Side-chain changes in a nanobody against a Bacteroidales conserved domain protein

The target, a conserved domain protein from Bacteroidales, had this sequence: MMESDEIKSIQENLKDIQGVLSEIHGFMRDLKKDYSPVDESISLDSSMLAMLLNVSPTTVYRWRARNELPYTILSSGACAYRFDEVYVAVKCGRLRARGFNRIEALRTLSVYRDGIIRGCGFEAKEKDA

The starting nanobody had this sequence: QVQLVESGGGLVQAGGSLRLSCAASGFTSDDLILHWYRQAPGKEREWVAAIQYTGGVAHYADSVKGRFTISRDNAKNTVYLQMNSLKPEDTAVYYCNVQEVPDSGEIRNYWGQGTQVTVSA

Structure prediction before any mutation:
Amino acid sequence: MMESDEIKSIQENLKDIQGVLSEIHGFMRDLKKDYSPVDESISLDSSMLAMLLNVSPTTVYRWRARNELPYTILSSGACAYRFDEVYVAVKCGRLRARGFNRIEALRTLSVYRDGIIRGCGFEAKEKDA
Amino acid sequence: QVQLVESGGGLVQAGGSLRLSCAASGFTSDDLILHWYRQAPGKEREWVAAIQYTGGVAHYADSVKGRFTISRDNAKNTVYLQMNSLKPEDTAVYYCNVQEVPDSGEIRNYWGQGTQVTVSA
């Protein structure tokens, strides 16, 4: 036999459980977003960028000079590039050069990022079959 | 022949201002980024500011942000460094530097001879 007070107590517990599940769901959503923030924390130098995109250092310089590739300058004068900004620049088609393969560049960038994530103690699923 | 000529250095009291100029000529490409570096006595050369010749995007070292402004005048092929609110720690020889990238060549670095900036307390 369930009285009105017992029903209210059960309803409050269900709301509490729903609240906890919502918090867990939000936490999981933030974890997916955390892979995106990892992209913001990954910094490339000019030689690594040229290698990953399979372009010459000259091409990287021209992209900087034409304001096509975002970068920062360190106190040494060396250039640094955030992975997320590079990825977007390649994906949106803004970066163009003779022989540049955008699809392969995106694949190579993704492989590089996954390798860094694995090195930080997270394991990315690697399946060929 | 590539030439970089700096001018505008001098002695100034703390809190004062100076404007440095770098006249750049003889380049074969418009894809240029002009940098300012400085070297204080007994210290390593450090980067100060940069500007893209085309497009005018500027970058600053944290130590000079808000005090220094880099600008360009394409008609005169000249880049300026306006230095405000100068501090004794800004005392250094200031160098302009340009990298040139020919269509089919290596990246080349060109340096000016430098201009002395001295900020007295």

The target site ran from a helical stretch bearing Pro57, Thr58, Tyr61, Arg62, Arg64, Ala65 and Arg66 into loops and strands from Asn67 to Gly77. Numbering is sequential along each chain and follows no antibody scheme. All structures and binding effects were computed rather than measured, and may be mistaken. Each trial was compared with the best design so far, called the template.

The first trial made Ile107Gln in the binder's CDR3, where isoleucine packed against target Pro57. The variant was predicted to be strongly detrimental. It had no reliable bound structure, perhaps because a polar amide made a poor partner for the nonpolar proline ring.

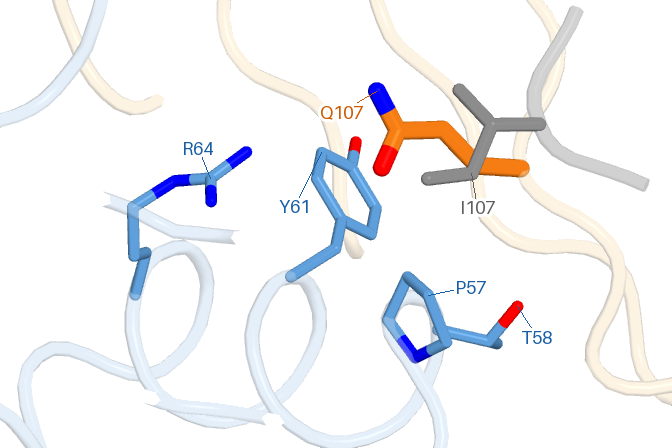
Ile107Gln beside target Pro57, Thr58, Tyr61 and Arg64, with the old side chain gray, the new one orange and target residues blue. Each close-up shows one of several predicted models, with close polar atoms joined by dashes; the discussion ignores those that don't recur across predictions.

Trial 2 combined Asp31Trp and His35Leu in CDR1 with Gln52Tyr in CDR2. Binder Asp31 formed a salt bridge with target Arg66, His35 grazed Ile73, and Gln52 hydrogen-bonded to the Arg64 backbone while contacting Ala65 and Asn67. The variant's predicted hold was far weaker, and its position uncertain. Lost charge or added bulk could have been responsible.

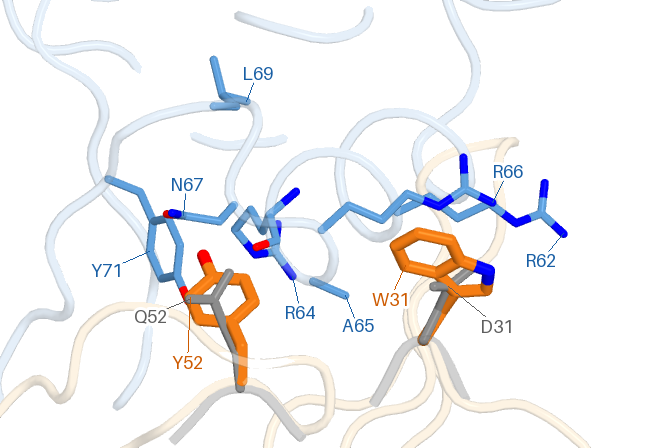
Asp31Trp and Gln52Tyr overlaid on the template's pose, near target Arg64, Arg66 and Asn67.

Trial 3 paired Asp31Gln, at the bridge to target Arg66, with His59Met in CDR2, where histidine lay against target Tyr71 and Ile73. Prediction placed the pair far below the template, with no dependable complex. An acid and a ring disappeared together, so neither loss could be singled out.

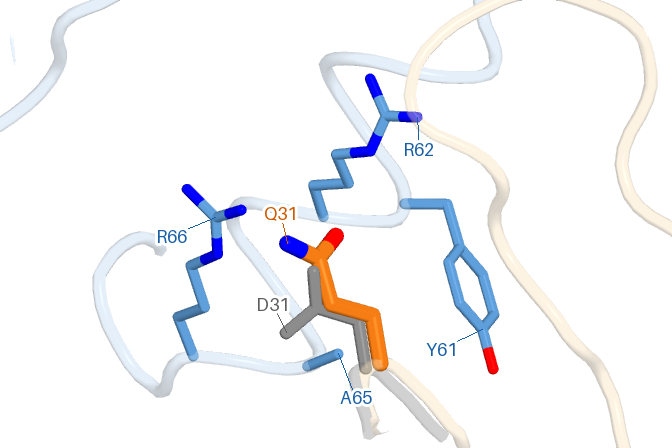
Asp31Gln overlaid on the template's pose, near target Arg62 and Arg66.

Trial 4 made Gln99Phe in CDR3. The glutamine packed against target Tyr61 and made a backbone hydrogen bond to it. The change made predicted binding much weaker and left the binding mode unresolved. A large nonpolar ring may have fitted badly beside target Tyr61 and the charged Arg64.

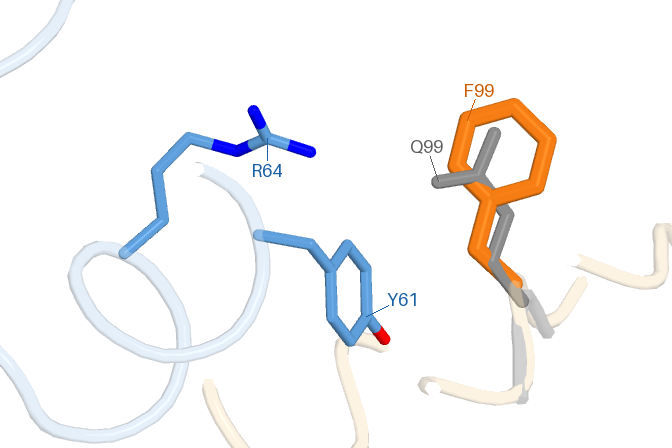
Gln99Phe overlaid on the template's pose, beside target Tyr61 and Arg64.

Trial 5 made Pro102Lys at a CDR3 residue that only brushed target Arg62. It was scored as highly detrimental to predicted binding, and no convincing arrangement emerged. So light a contact explained little, although proline may have shaped the loop, and lysine may have repelled the arginine.

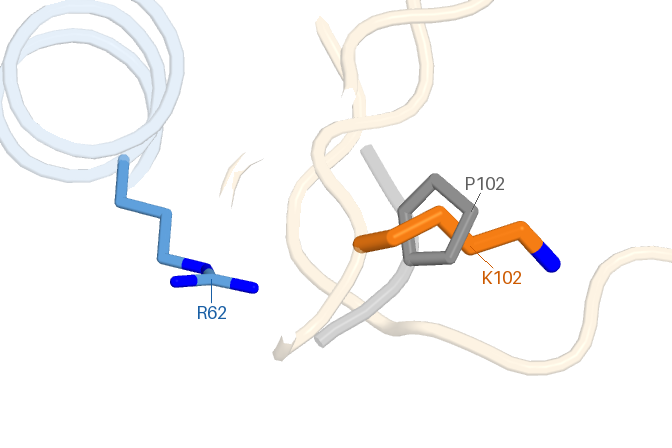
Pro102Lys overlaid on the template's pose, beside target Arg62.

Trial 6 changed the binder's partner for target Arg66 on its own, with Asp31Leu. The variant's modelled grip was weaker, and its placement unreliable. Leucine resembles aspartate in shape but cannot form a salt bridge, which suggested that the charge mattered.

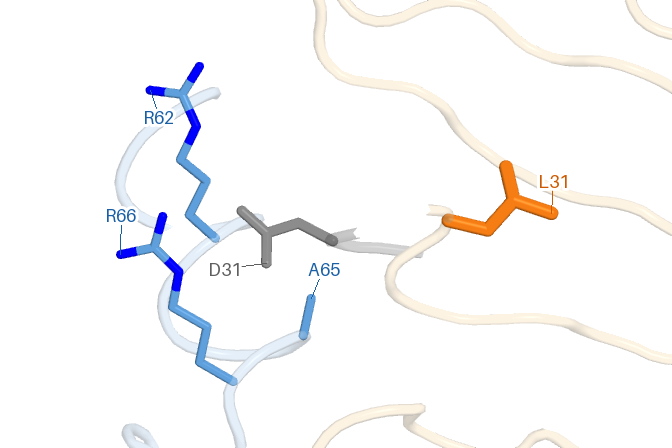
Asp31Leu overlaid on the template's pose, near target Arg62, Ala65 and Arg66.

Trial 7 made Val101His in CDR3, where valine rested on target Thr58 and Tyr61. The prediction fell far below the template and offered no trustworthy structure. A rigid, polar ring probably suited this spot less well than an aliphatic side chain.

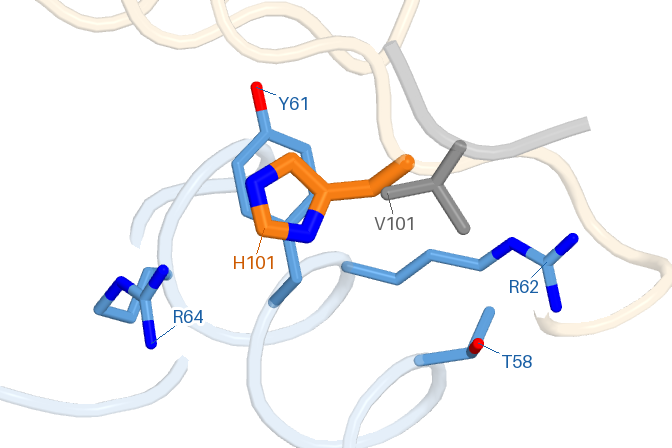
Val101His overlaid on the template's pose, among target Thr58, Tyr61, Arg62 and Arg64.

Trial 8 made Ile107Arg, again at the contact with target Pro57. This made predicted binding far weaker, with no settled position for the nanobody. As with glutamine, the likely cost was lost hydrophobic packing, here perhaps compounded by positive charge near an arginine-rich helix.

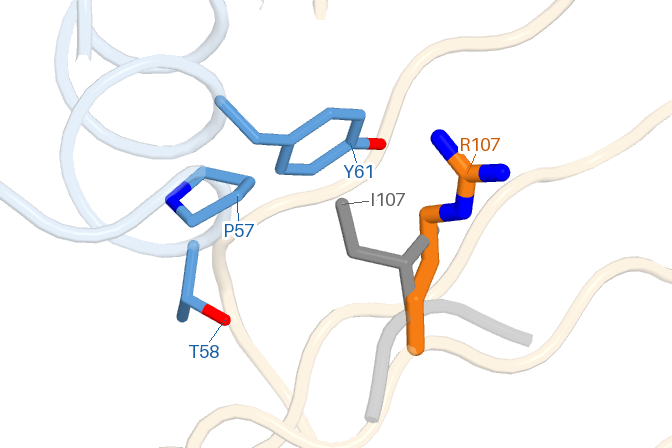
Ile107Arg overlaid on the template's pose, near target Pro57, Thr58 and Tyr61.

Trial 9 made His59Tyr, exchanging the ring that lay against target Tyr71 and Ile73. The computed verdict was strongly detrimental, and the new contacts were uncertain. Since methionine had also appeared in a losing variant, histidine's compact, polar ring may have been a particular fit.

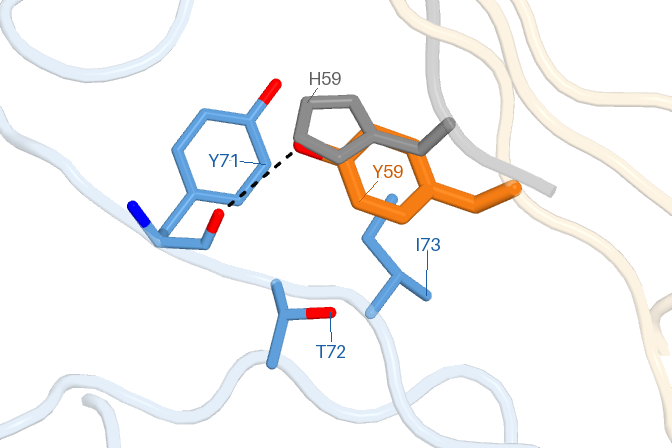
His59Tyr beside target Tyr71, Thr72 and Ile73.

Trial 10 combined Thr54Ile in CDR2 with Val101Leu and Gly105Asp in CDR3. Binder Thr54 grazed target Ala65, Val101 contacted Thr58 and Tyr61, and Gly105 skimmed Thr58. The variant's predicted hold was stronger, and it became the template.

Binder Ile54 still only grazed Ala65, but Leu101 extended its packing to Arg62, and Asp105 gained a hydrogen bond to Thr58 and a salt bridge with Arg62. Elsewhere, binder Ile107 picked up Tyr61, while Asp31 stopped packing against Arg66. Longer aliphatic reach and complementary charge plausibly helped, though no change was tested alone.

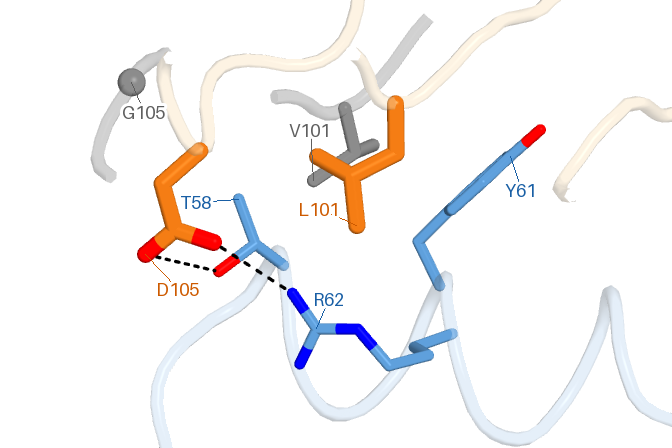
Val101Leu and Gly105Asp beside target Thr58, Tyr61 and Arg62.

Trial 11 made Leu101Trp, Glu106Tyr and Ile107Val in CDR3. Binder Leu101 spanned target Thr58, Tyr61 and Arg62, Glu106 brushed Thr58, and Ile107 now rested on Thr58 and Tyr61. Prediction put the variant far beneath the template, without a credible complex. Crowding at 101, a lost acid at 106 or reduced packing at 107 could each have contributed.

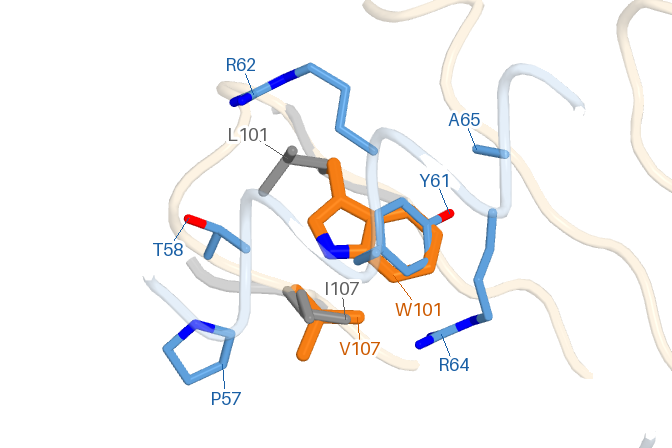
Leu101Trp and Ile107Val overlaid on the template's pose, near target Thr58, Tyr61 and Arg62.

Trial 12 paired Leu32Phe with Ile33Gly in CDR1. Binder Leu32 lightly touched target Tyr61 and Ala65, whereas Ile33 packed against Tyr61, Arg64 and Ala65 and made a backbone hydrogen bond to Tyr61. The pair made predicted binding much weaker, and the geometry doubtful. Glycine probably left a cavity and loosened the loop, although phenylalanine may have shared the blame.

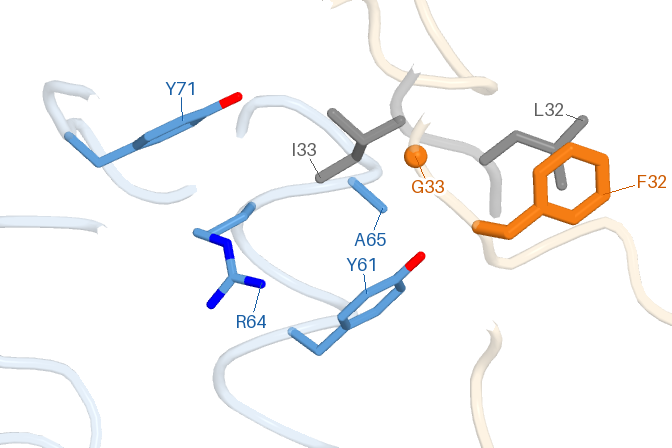
Leu32Phe and Ile33Gly near target Tyr61, Arg64 and Ala65.

Trial 13 combined Leu32Ile, at the light contact with target Tyr61 and Ala65, and Leu101Tyr, against target Thr58, Tyr61 and Arg62. The predicted effect was severely detrimental, with no reliable bound model. Tyrosine was not isolated, but the result echoed those with histidine and tryptophan, suggesting that rings fitted poorly at 101.

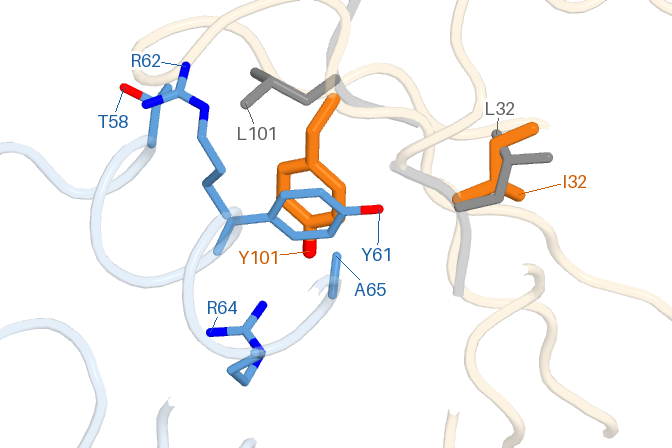
Leu32Ile and Leu101Tyr overlaid on the template's pose, near target Tyr61, Arg62 and Ala65.

Trial 14 made Gln99Glu at the residue that packed against target Tyr61 and bonded to it through the backbone. The variant's predicted hold was stronger, and the change was carried forward. The contacts stayed the same and so did not explain the gain. Glutamate kept glutamine's shape, unlike phenylalanine, and its charge may have attracted nearby target Arg64.

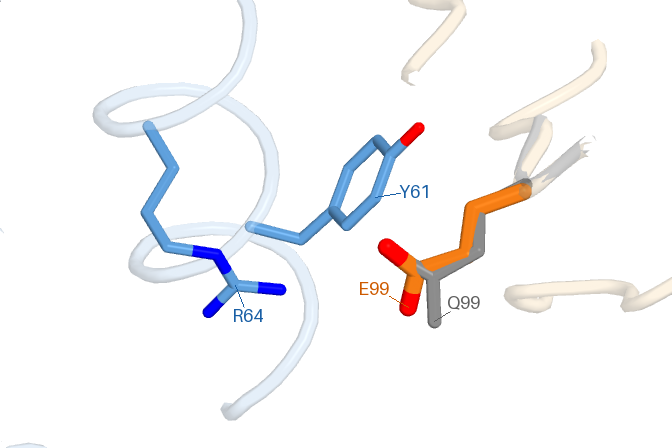
Gln99Glu beside target Tyr61 and Arg64.

Trial 15 paired Asp31Glu with Gln52Thr. In this template, binder Asp31 had a salt bridge with target Arg66 and a backbone hydrogen bond to Tyr61, while Gln52 hydrogen-bonded to Tyr71 and the Arg64 backbone. Prediction placed the pair far above the template, which it replaced.

Binder Glu31 kept the Tyr61 bond and both packed against and formed salt bridges with Arg62 and Arg66. Thr52 traded glutamine's bonds for one to Asn67 and contacted Ala65 and Asn67, while Ile54 gained packing against Arg66. The longer acid probably reached both arginines more easily, and the smaller threonine may have let CDR2 settle closer. Their separate contributions remained unknown.

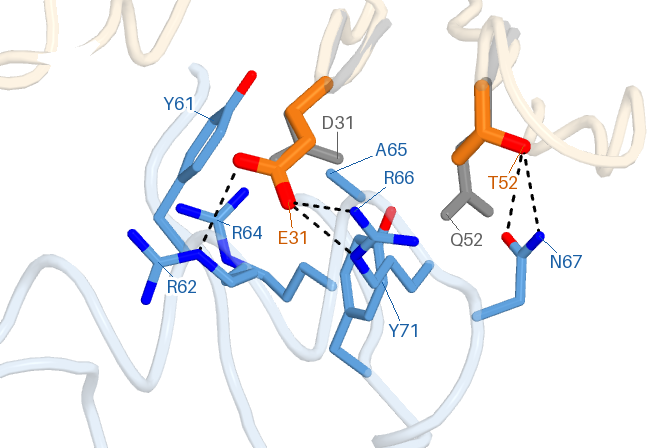
Asp31Glu and Gln52Thr near target Arg62, Ala65, Arg66 and Asn67.

Trial 16 combined Ile54Trp with Ile107Lys. Binder Ile54 packed against target Arg66 and made a backbone hydrogen bond to Asn67, and Ile107 lay on Thr58 and Tyr61. The changes made predicted binding far weaker. Trp54 kept the same partners, but Lys107 lost Thr58, and binder Glu31 stopped packing against Arg66. The earlier results at 107 cast suspicion on lysine, though tryptophan may have disturbed the packing around Arg66.

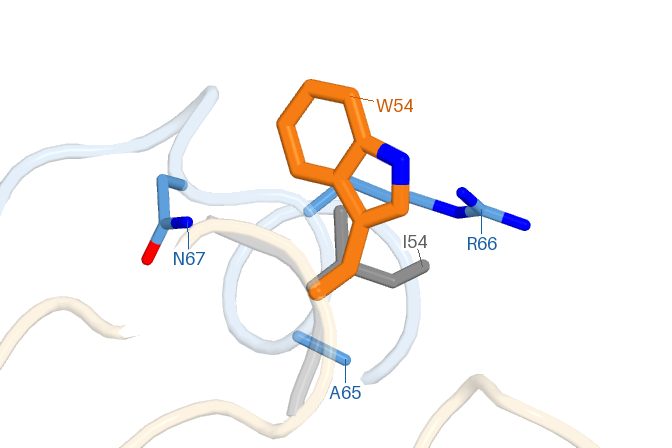
Ile54Trp beside target Ala65, Arg66 and Asn67.

The best design came from trial 15 and carried Asp31Glu, Gln52Thr, Thr54Ile, Gln99Glu, Val101Leu and Gly105Asp. It was predicted to bind far better than the start, with a confidently modelled interface. In that model, binder Glu99 formed a salt bridge with target Arg64, while Asp105 was no longer among the main contacts.

Its sequence was: QVQLVESGGGLVQAGGSLRLSCAASGFTSDELILHWYRQAPGKEREWVAAITYIGGVAHYADSVKGRFTISRDNAKNTVYLQMNSLKPEDTAVYYCNVEELPDSDEIRNYWGQGTQVTVSA

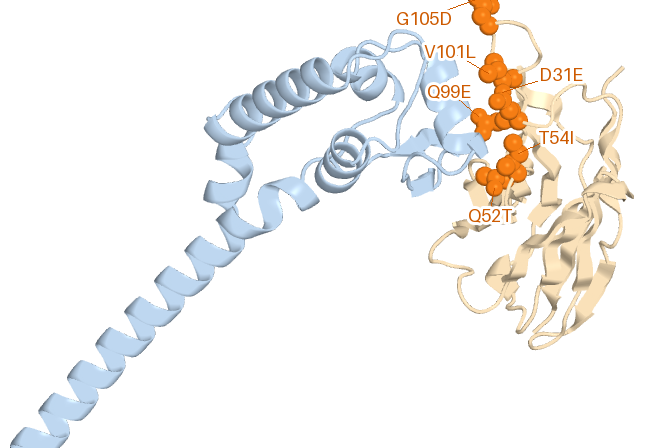
The final complex, with the target pale blue, the binder pale orange and side chains that differ from the start as orange spheres.

Overall, the predictions favored acids facing the target's arginines, with binder Glu31 meeting Arg62 and Arg66, and Glu99 meeting Arg64. Around target Tyr61 they favored aliphatic packing from binder Ile33, Leu101 and Ile107. Near target Asn67, the best combination had a small polar residue at binder position 52 and isoleucine at 54. Binder His59 was best retained against target Tyr71 and Ile73, beside the untested framework contacts of Trp47 with Ile73 and Ser75, and Tyr37 with Gly77. The predictions argued against neutralizing binder position 31, placing rings at 99 or 101, enlarging the ring at 59, introducing lysine at 102, or putting polar or positive side chains at 107.